# Mutations in a nanobody designed against the bacterial quinol monooxygenase YgiN

Target, YgiN: MGRVVIACYAPRAGREEELHHLAREHVPRLRAEGLVTGREPIISVATDGTVVEVFEWVSEAAIAAAHESAAVRAMWDEFERVSTYVPIGSLTEAARLFSEFAPLPSVSATPPPGHE

Starting nanobody, numbered sequentially along the chain: QVQLQESGGGLVQAGGSLRLSCAASGTLFRNNIMGWYRQAPGKERELVASISNIGVINYADSVKGRFTISRDNAKNTVYLQMNSLKPEDTAVYYCAVTRAVPGSADPPPDYWGQGTQVTVSS

Predicted starting complex, target first:
């Protein structure tokens, strides 16, 4: 049986969109390496901007194998440039009886107004 | 490359204390876990204590309440204060640095120190 995990990525200032892109790519890239099950991840955003991902490794051995994969290590380099990892317990939502998060925004939506 | 230098091991009587230090040089992963593992003769290497770059700490059940891990991020140094030592704590203690990765409870360390002997006499 797999290992279901909660990973929390706090974005570095100004890198939120890059983190969102990486979060959507995370499980697909692990799946290409055979490291995760067919279960789709749940990706959400806390009020402080932290991205919360629930996903499933195929096994504990798959976690160890990820450390040896050049493709996975390159992906982790990308995550490290745009985020830090924080425990779920550090989020305000985690102290509530029921933790509620917003869904990760869709990439296929109408582009936001140009105020950049 | 990361290099790890342990210090502070030695011989101590049961009930005594030792403090281990390990300084890391070179480029560390931005999201990292520094920690201590130990290996007694004839046994597998086991995690003793770990501390992440943001201060998340884990201890093996066998050392909870007796050992305290801390780190100084400015010096890239991890410490293990070992109190109330028992003969069962006798082992080679290894400093380790591990890349923190999403969803891994026990990732294999990426770098190891040479080890320092801790011997607790009866």
């Amino acid at each position: 049986m797999g290992r279901v995990v909660i990973a929390c990525y706090a974005p570095r200032a100004g890198r939120e969109e890059e983190l969102h892109h990486l979060a959507r790519e995370h499980v697909p890239r692990l799946r290409a390496e055979g490291l995760v099950t067919g279960r789709e991840p749940i990706i959400s955003v806390a009020t402080d901007g932290t991205v919360v991902e629930v996903f499933e490794w195929v096994s504990e051995a798959a976690i160890a194998a990820a450390h040896e994969s050049a493709a996975v290590r390159a992906m982790w380099d990308e995550f490290e440039r745009v985020s830090t990892y924080v425990p779920i317990g550090s989020l305000t939502e985690a102290a509530r009886l029921f933790s509620e998060f917003a869904p990760l925004p869709s990439v296929s939506a109408t582009p936001p107004p140009g105020h950049e | 490359q990361v290099q790890l230098q342990e210090s502070g091991g030695g011989l101590v009587q049961a009930g005594g204390s030792l403090r281990l230090s390990c300084a890391a040089s070179g480029t560390l992963f931005r999201n990292n876990i520094m920690g201590w593992y130990r290996q007694a003769p004839g046994k597998e290497r086991e995690l003793v204590a770990s501390i992440s770059n943001i201060g998340v700490i884990n201890y093996a059940d066998s050392v909870k309440g007796r050992f305290t891990i801390s780190r100084d991020n400015a010096k890239n140094t991890v410490y293990l204060q070992m109190n109330s030592l028992k003969p069962e704590d006798t082992a080679v203690y290894y400093c380790a640095v591990t890349r923190a990765v999403p969803g891994s409870a026990d990732p294999p360390p990426d770098y190891w120190g040479q080890g320092t002997q801790v011997t607790v006499s009866s």

All structures and binding outcomes here were predicted by computation, and none was measured.

## Tyrosine in place of Ile54

Ile54, in the nanobody's CDR2, packed against Val86 in a target loop. With tyrosine there, the mutant ranked lower than the starting design, which remained the current lead. Tyr54 made no consistent contact with YgiN, perhaps because its ring was too bulky for the site.

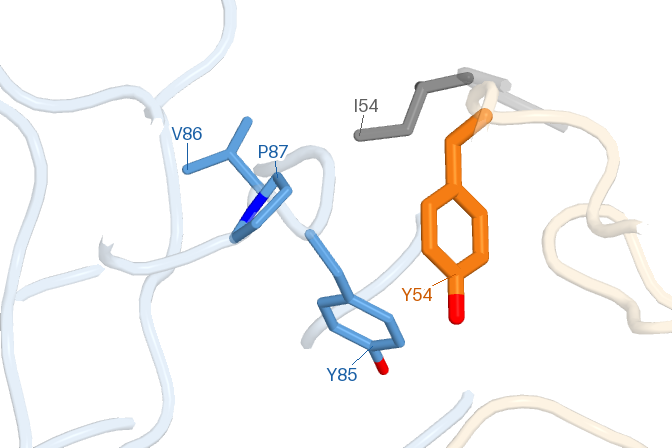
Tyrosine (orange) in place of Ile54 (gray), with target residues Tyr85, Val86 and Pro87 (blue). These views use one predicted model apiece and draw its polar contacts as dashes; the text goes by what most predictions agree on, which may be fewer bonds.

## Isoleucine in place of Asn31

Asn31 in CDR1 rested on the target's Tyr85. Isoleucine left predicted affinity about the same and was not kept. It reached the target's Glu80 and Thr84 as well as Tyr85, but packing lost at nanobody residues Ile54 and Arg99 may have offset the gain.

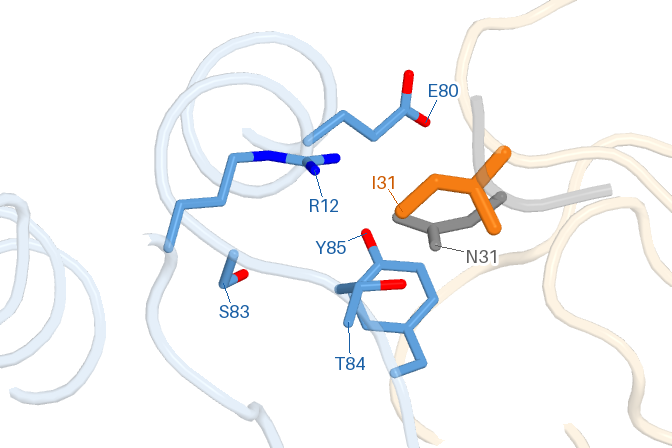
Isoleucine in place of Asn31, with the target's Glu80, Thr84 and Tyr85.

## Glycine in place of Phe29

Phe29 in CDR1 only grazed the target's Glu80. The glycine mutant ranked higher and became the current lead. Gly29 was just as peripheral, but its neighbor Arg30 gained backbone hydrogen bonds with Glu80, while the nanobody's Arg99 stopped packing on the target's Trp76. Glycine's flexibility probably let CDR1 settle into a better position.

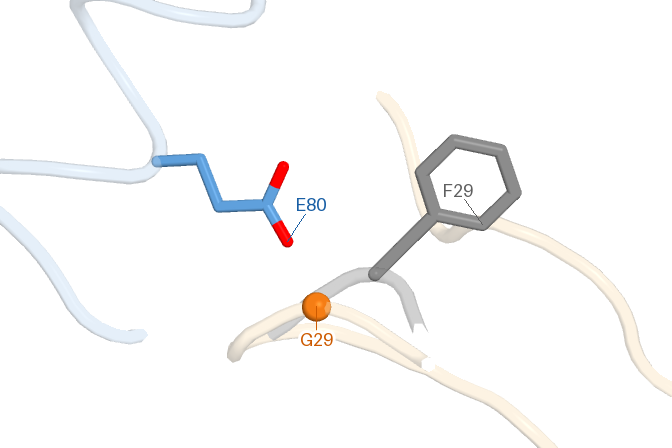
Glycine in place of Phe29, with the target's Glu80.

## Phenylalanine in place of Ile54

Ile54 still leaned on the target's Val86. Phenylalanine gave lower predicted affinity and was discarded. Its ring touched both Val86 and Pro87, so the contacts alone did not explain the decline, although the result with tyrosine also suggested that aromatic bulk fitted poorly.

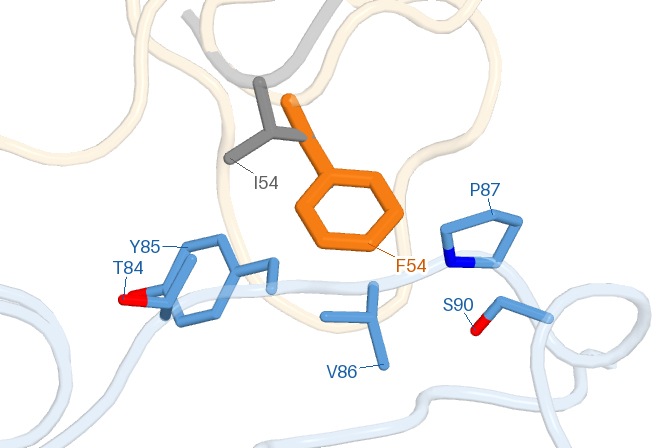
Phenylalanine in place of Ile54, with the target's Val86 and Pro87.

## Asparagine in place of Leu28

Leu28 in CDR1 made only slight contact with the target's Glu80. The asparagine mutant ranked below the current lead. Asn28 had no steady partner, and the nanobody's Arg30 lost its hydrogen bonds to Glu80 and its packing on the target's Arg12. Leucine may have helped shape the loop.

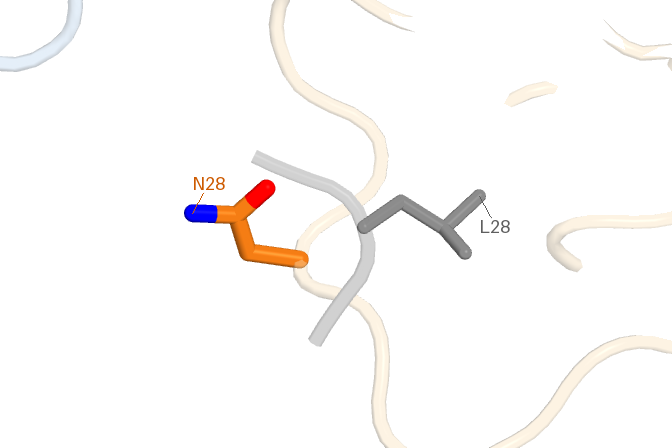
Asparagine in place of Leu28, with the previous nanobody overlaid on the new pose and no target residue near enough to draw.

## Isoleucine in place of Val101

Val101 in CDR3 packed against the target's helical residues His67 and Trp76. Isoleucine made no appreciable difference to the ranking, so valine stayed. The same partners were retained, though neighboring Pro102 lost touch with the target's Phe79. The extra methylene apparently added nothing useful.

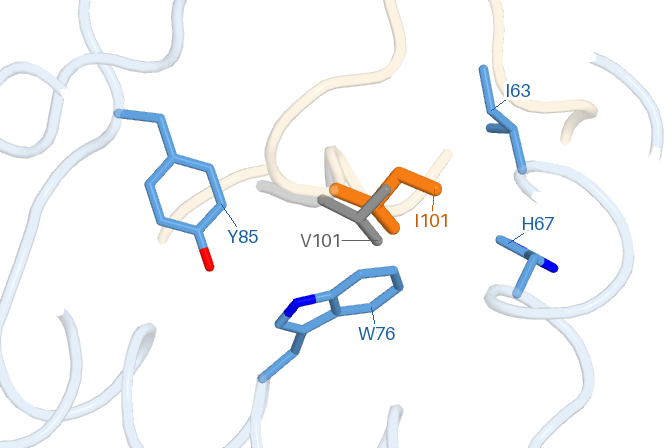
Isoleucine in place of Val101, with the target's His67 and Trp76.

## Threonine in place of Asn31

In the current lead, Asn31 hydrogen-bonded to the target backbone at Ser83 and Tyr85 and packed on Thr84 and Tyr85. Predicted affinity was lower with threonine, and the mutation was dropped. Of those contacts, only the Tyr85 packing survived. The shorter side chain probably could not reach the strand's backbone as the amide had.

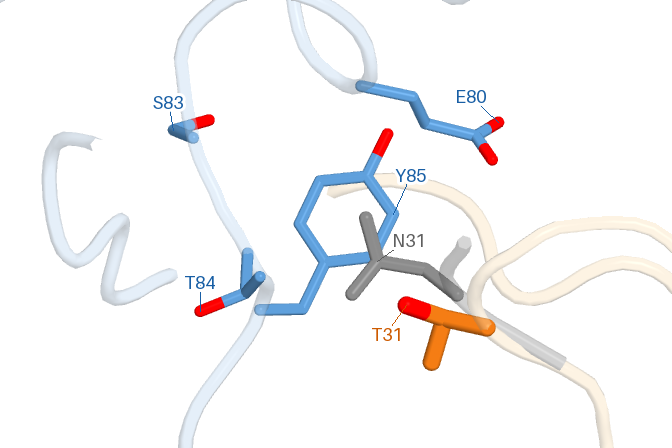
Threonine in place of Asn31, with the target's Ser83, Thr84 and Tyr85.

## Leucine in place of Asn31

Leucine was next tried instead of the amide that bonded to the target's Ser83 and Tyr85. This mutant ranked far below the current lead, and its binding mode could not be modelled reliably. Lost hydrogen bonding was a plausible cause, but shape or context probably mattered too, since isoleucine had been tolerated in the starting design.

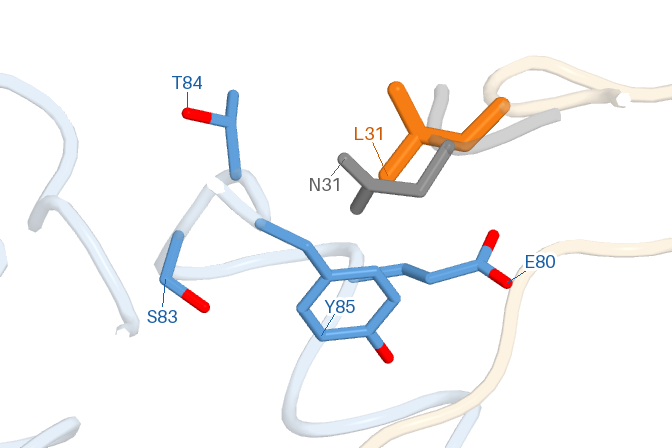
Leucine in place of Asn31, with the target's Glu80, Ser83, Thr84 and Tyr85.

## Aspartate in place of Gly103

Gly103 in CDR3 hydrogen-bonded through its backbone to the target's Trp57. The aspartate mutant ranked lower, so glycine stayed. Asp103 packed on the target's Trp57 and Ile63 and bonded to His67, but the original backbone bond disappeared, as did some CDR1 hydrogen bonds. A side chain may have pushed the loop out of position.

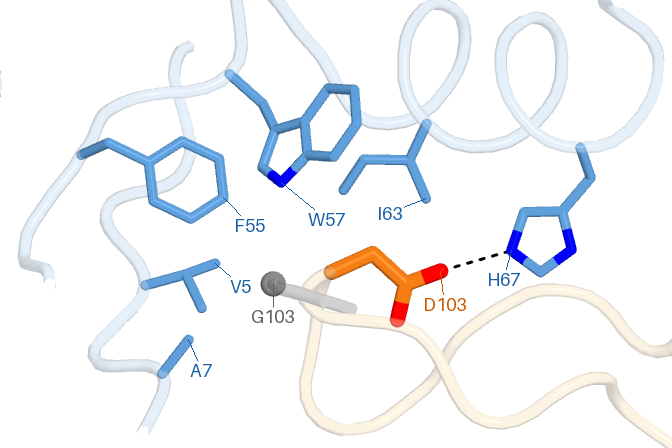
Aspartate in place of Gly103, with the target's Trp57, Ile63 and His67.

## Valine in place of Ile54

Valine shortened the side chain that lay against the target's Val86. Predicted affinity was higher, and this mutant became the current lead, carrying Gly29 and Val54. The valine only brushed the target's Thr84, Tyr85 and Pro87, so added contact did not account for the gain. A smaller nonpolar group may have eased crowding.

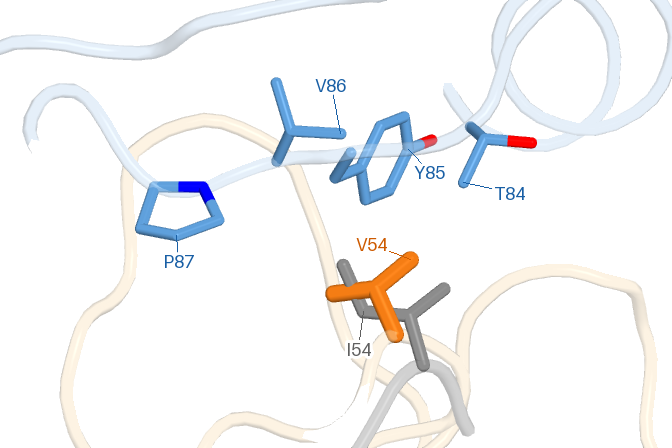
Valine in place of Ile54, with the target's Thr84, Tyr85, Val86 and Pro87.

## Leucine in place of Gly103

Leucine added a large nonpolar group where the glycine backbone bonded to the target's Trp57. The mutant ranked far lower and was set aside. No dependable pose emerged, consistent with there being little room for a side chain.

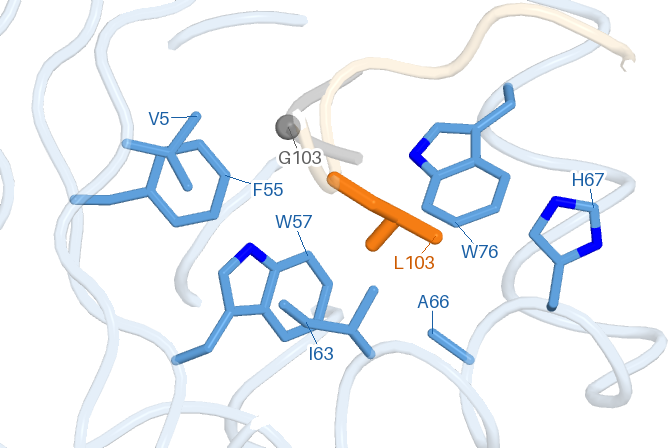
Leucine in place of Gly103, with the target's Phe55, Trp57, Ile63 and His67.

## Isoleucine in place of Val101, alongside Val54

Val101 still contacted the target's His67 and Trp76 when isoleucine was retried. Predicted affinity was again essentially unchanged, and valine was retained. Ile101 kept both partners, while the nanobody's Pro102 and Ser104 lost their contacts with the target's Phe79 and His67, respectively. Either branched residue seemed adequate.

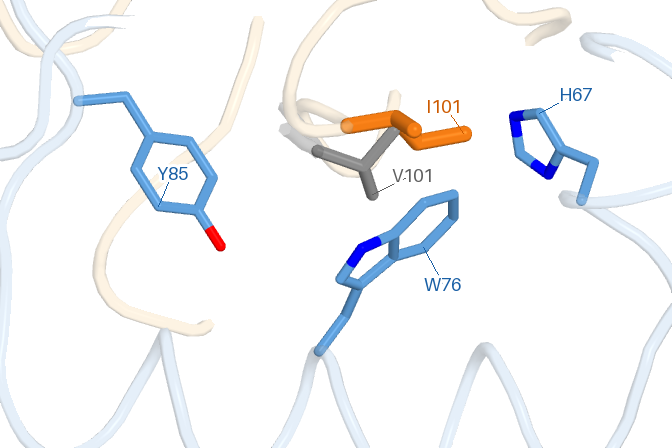
Isoleucine in place of Val101, with the target's His67, Trp76 and Tyr85.

## Phenylalanine in place of Arg30

Arg30 in CDR1 packed on the target's Thr84 and similarly charged Arg12, and hydrogen-bonded with Glu80. Phenylalanine ranked lower and was not adopted. It kept the Arg12 packing and the bond from its own backbone, but lost Thr84 and the bond to Glu80's backbone. Those interactions evidently outweighed any relief from charge repulsion.

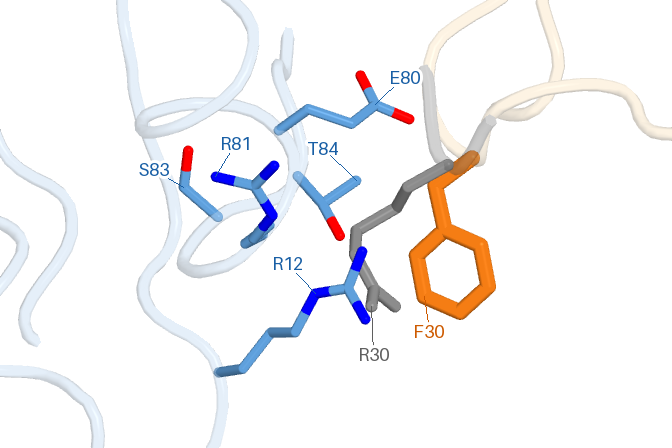
Phenylalanine in place of Arg30, with the target's Arg12, Glu80 and Thr84.

## Aspartate in place of Ser104

Ser104 in CDR3 hydrogen-bonded to the target's His67. With aspartate the mutant ranked higher, becoming the current lead with Gly29, Val54 and Asp104. The new residue kept that bond and added packing on the target's Ile63, although the nanobody's Val101 no longer touched His67. A carboxylate was probably a better partner for histidine than a hydroxyl.

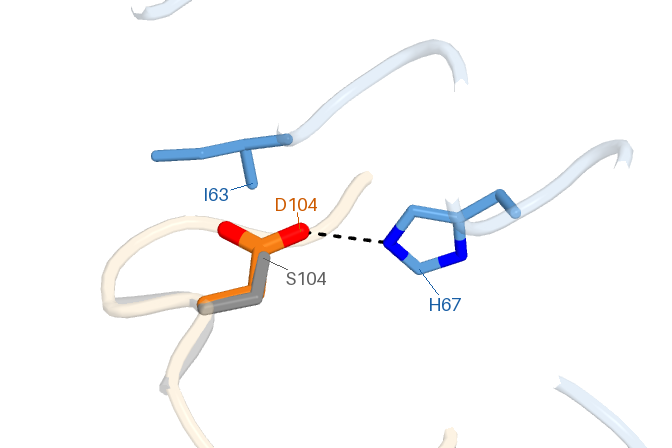
Aspartate in place of Ser104, with the target's Ile63 and His67.

## Aspartate in place of Val54

Val54 lightly touched the target from Thr84 to Pro87. Aspartate gave far lower predicted affinity, so valine remained. Asp54 skimmed only Thr84 and Tyr85, and the nanobody's Arg30 and Asn31 lost bonds to the target backbone. A charge was probably costly beside this largely nonpolar stretch.

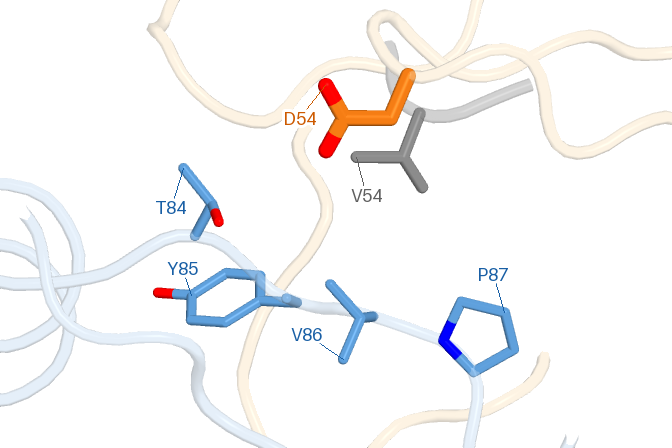
Aspartate in place of Val54, with the target's Thr84, Tyr85, Val86 and Pro87.

## Valine in place of Gly103

Valine introduced a branch next to the backbone that bonded to the target's Trp57. This mutant fell far below the current lead. Val103 packed on the target's Trp57 and Ile63, but the hydrogen bond was gone. As with aspartate and leucine, the likely problem was that the loop needed glycine's small size or conformational freedom.

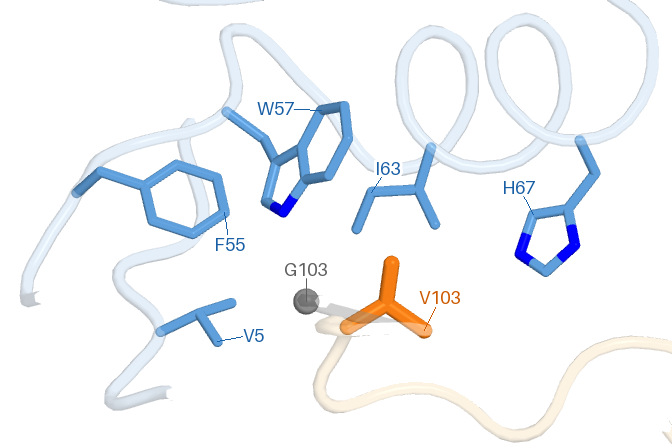
Valine in place of Gly103, with the target's Trp57, Ile63 and His67.

## Phenylalanine in place of Arg99

Arg99 in CDR3 formed a salt bridge with the target's Asp77. The phenylalanine mutant ranked about level with the current lead and was not carried forward. Phe99 found no lasting contact, and the nanobody's Asn31 lost a backbone bond to the target's Glu80. The salt bridge appeared to contribute little, as is common for exposed ion pairs.

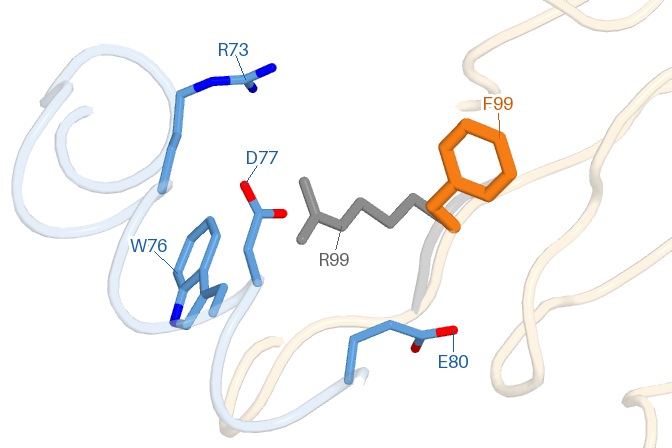
Phenylalanine in place of Arg99, with the target's Arg73, Trp76, Asp77 and Glu80.

## Leucine in place of Asn53

Asn53 in CDR2 scarcely reached the target's Thr84. Predicted affinity was lower with leucine, which was not kept. Leu53 had no regular target contact, and the nanobody's Asn31 again lost its bond to the target's Glu80. That loss had been tolerated with Phe99, so the cause remained unclear.

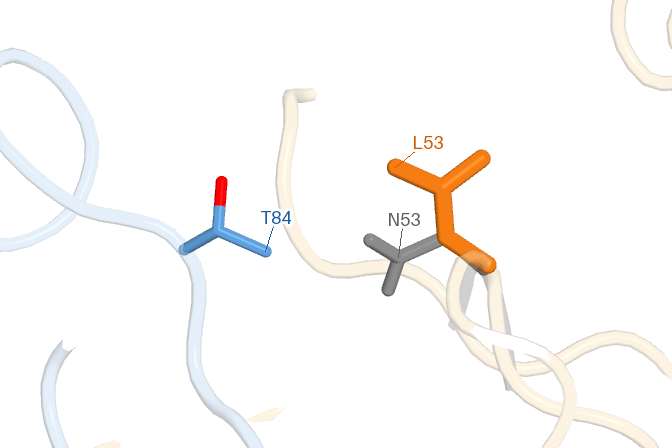
Leucine in place of Asn53, with the target's Thr84.

## Threonine in place of Asp104

Asp104 packed on the target's Ile63 and hydrogen-bonded to His67. The threonine mutant ranked far lower, leaving the current lead in place. Thr104 kept the packing but not the bond. Since serine and aspartate had both made that bond, threonine's branch may have misdirected its hydroxyl.

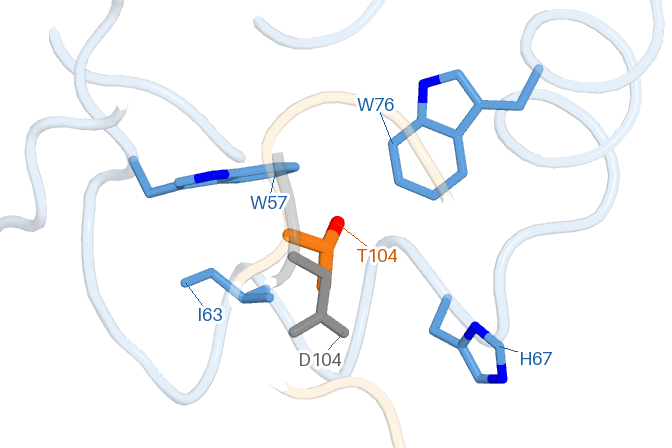
Threonine in place of Asp104, with the target's Ile63 and His67.

## What YgiN wants from a binder

The best design carried glycine in place of Phe29, valine in place of Ile54 and aspartate in place of Ser104. It ranked far higher than the starting design, and its interface was predicted with confidence.

Final nanobody: QVQLQESGGGLVQAGGSLRLSCAASGTLGRNNIMGWYRQAPGKERELVASISNVGVINYADSVKGRFTISRDNAKNTVYLQMNSLKPEDTAVYYCAVTRAVPGDADPPPDYWGQGTQVTVSS

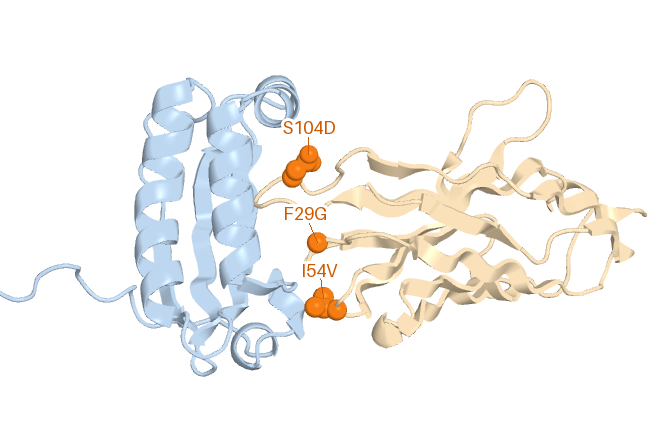
The final complex, with YgiN pale blue, the nanobody pale orange and the side chains that differ from the start as orange spheres.

In CDR1, the predictions favored Arg30 and Asn31 for hydrogen bonding to the target between Glu80 and Tyr85, with Leu28 and a flexible Gly29 apparently supporting them. In CDR2, they favored keeping Asn53 and placing a small nonpolar residue at position 54, avoiding aromatic rings and negative charge there.

In CDR3, the predictions favored glycine at position 103, bonded to the target's Trp57, and aspartate at 104, paired with the target's His67. Any side chain tried at 103, or threonine at 104, lowered predicted affinity. Valine or isoleucine served at 101 against the target's Trp76, while the Arg99 salt bridge seemed dispensable.

The nanobody's Pro102 lay against the target's Tyr9, Trp76, Phe79 and Tyr85, with Ala100 also on Tyr85 and Val56 on Pro87, but these three positions were never varied. Overall, the predictions favored compact residues and well-placed hydrogen bonds over added hydrophobic bulk.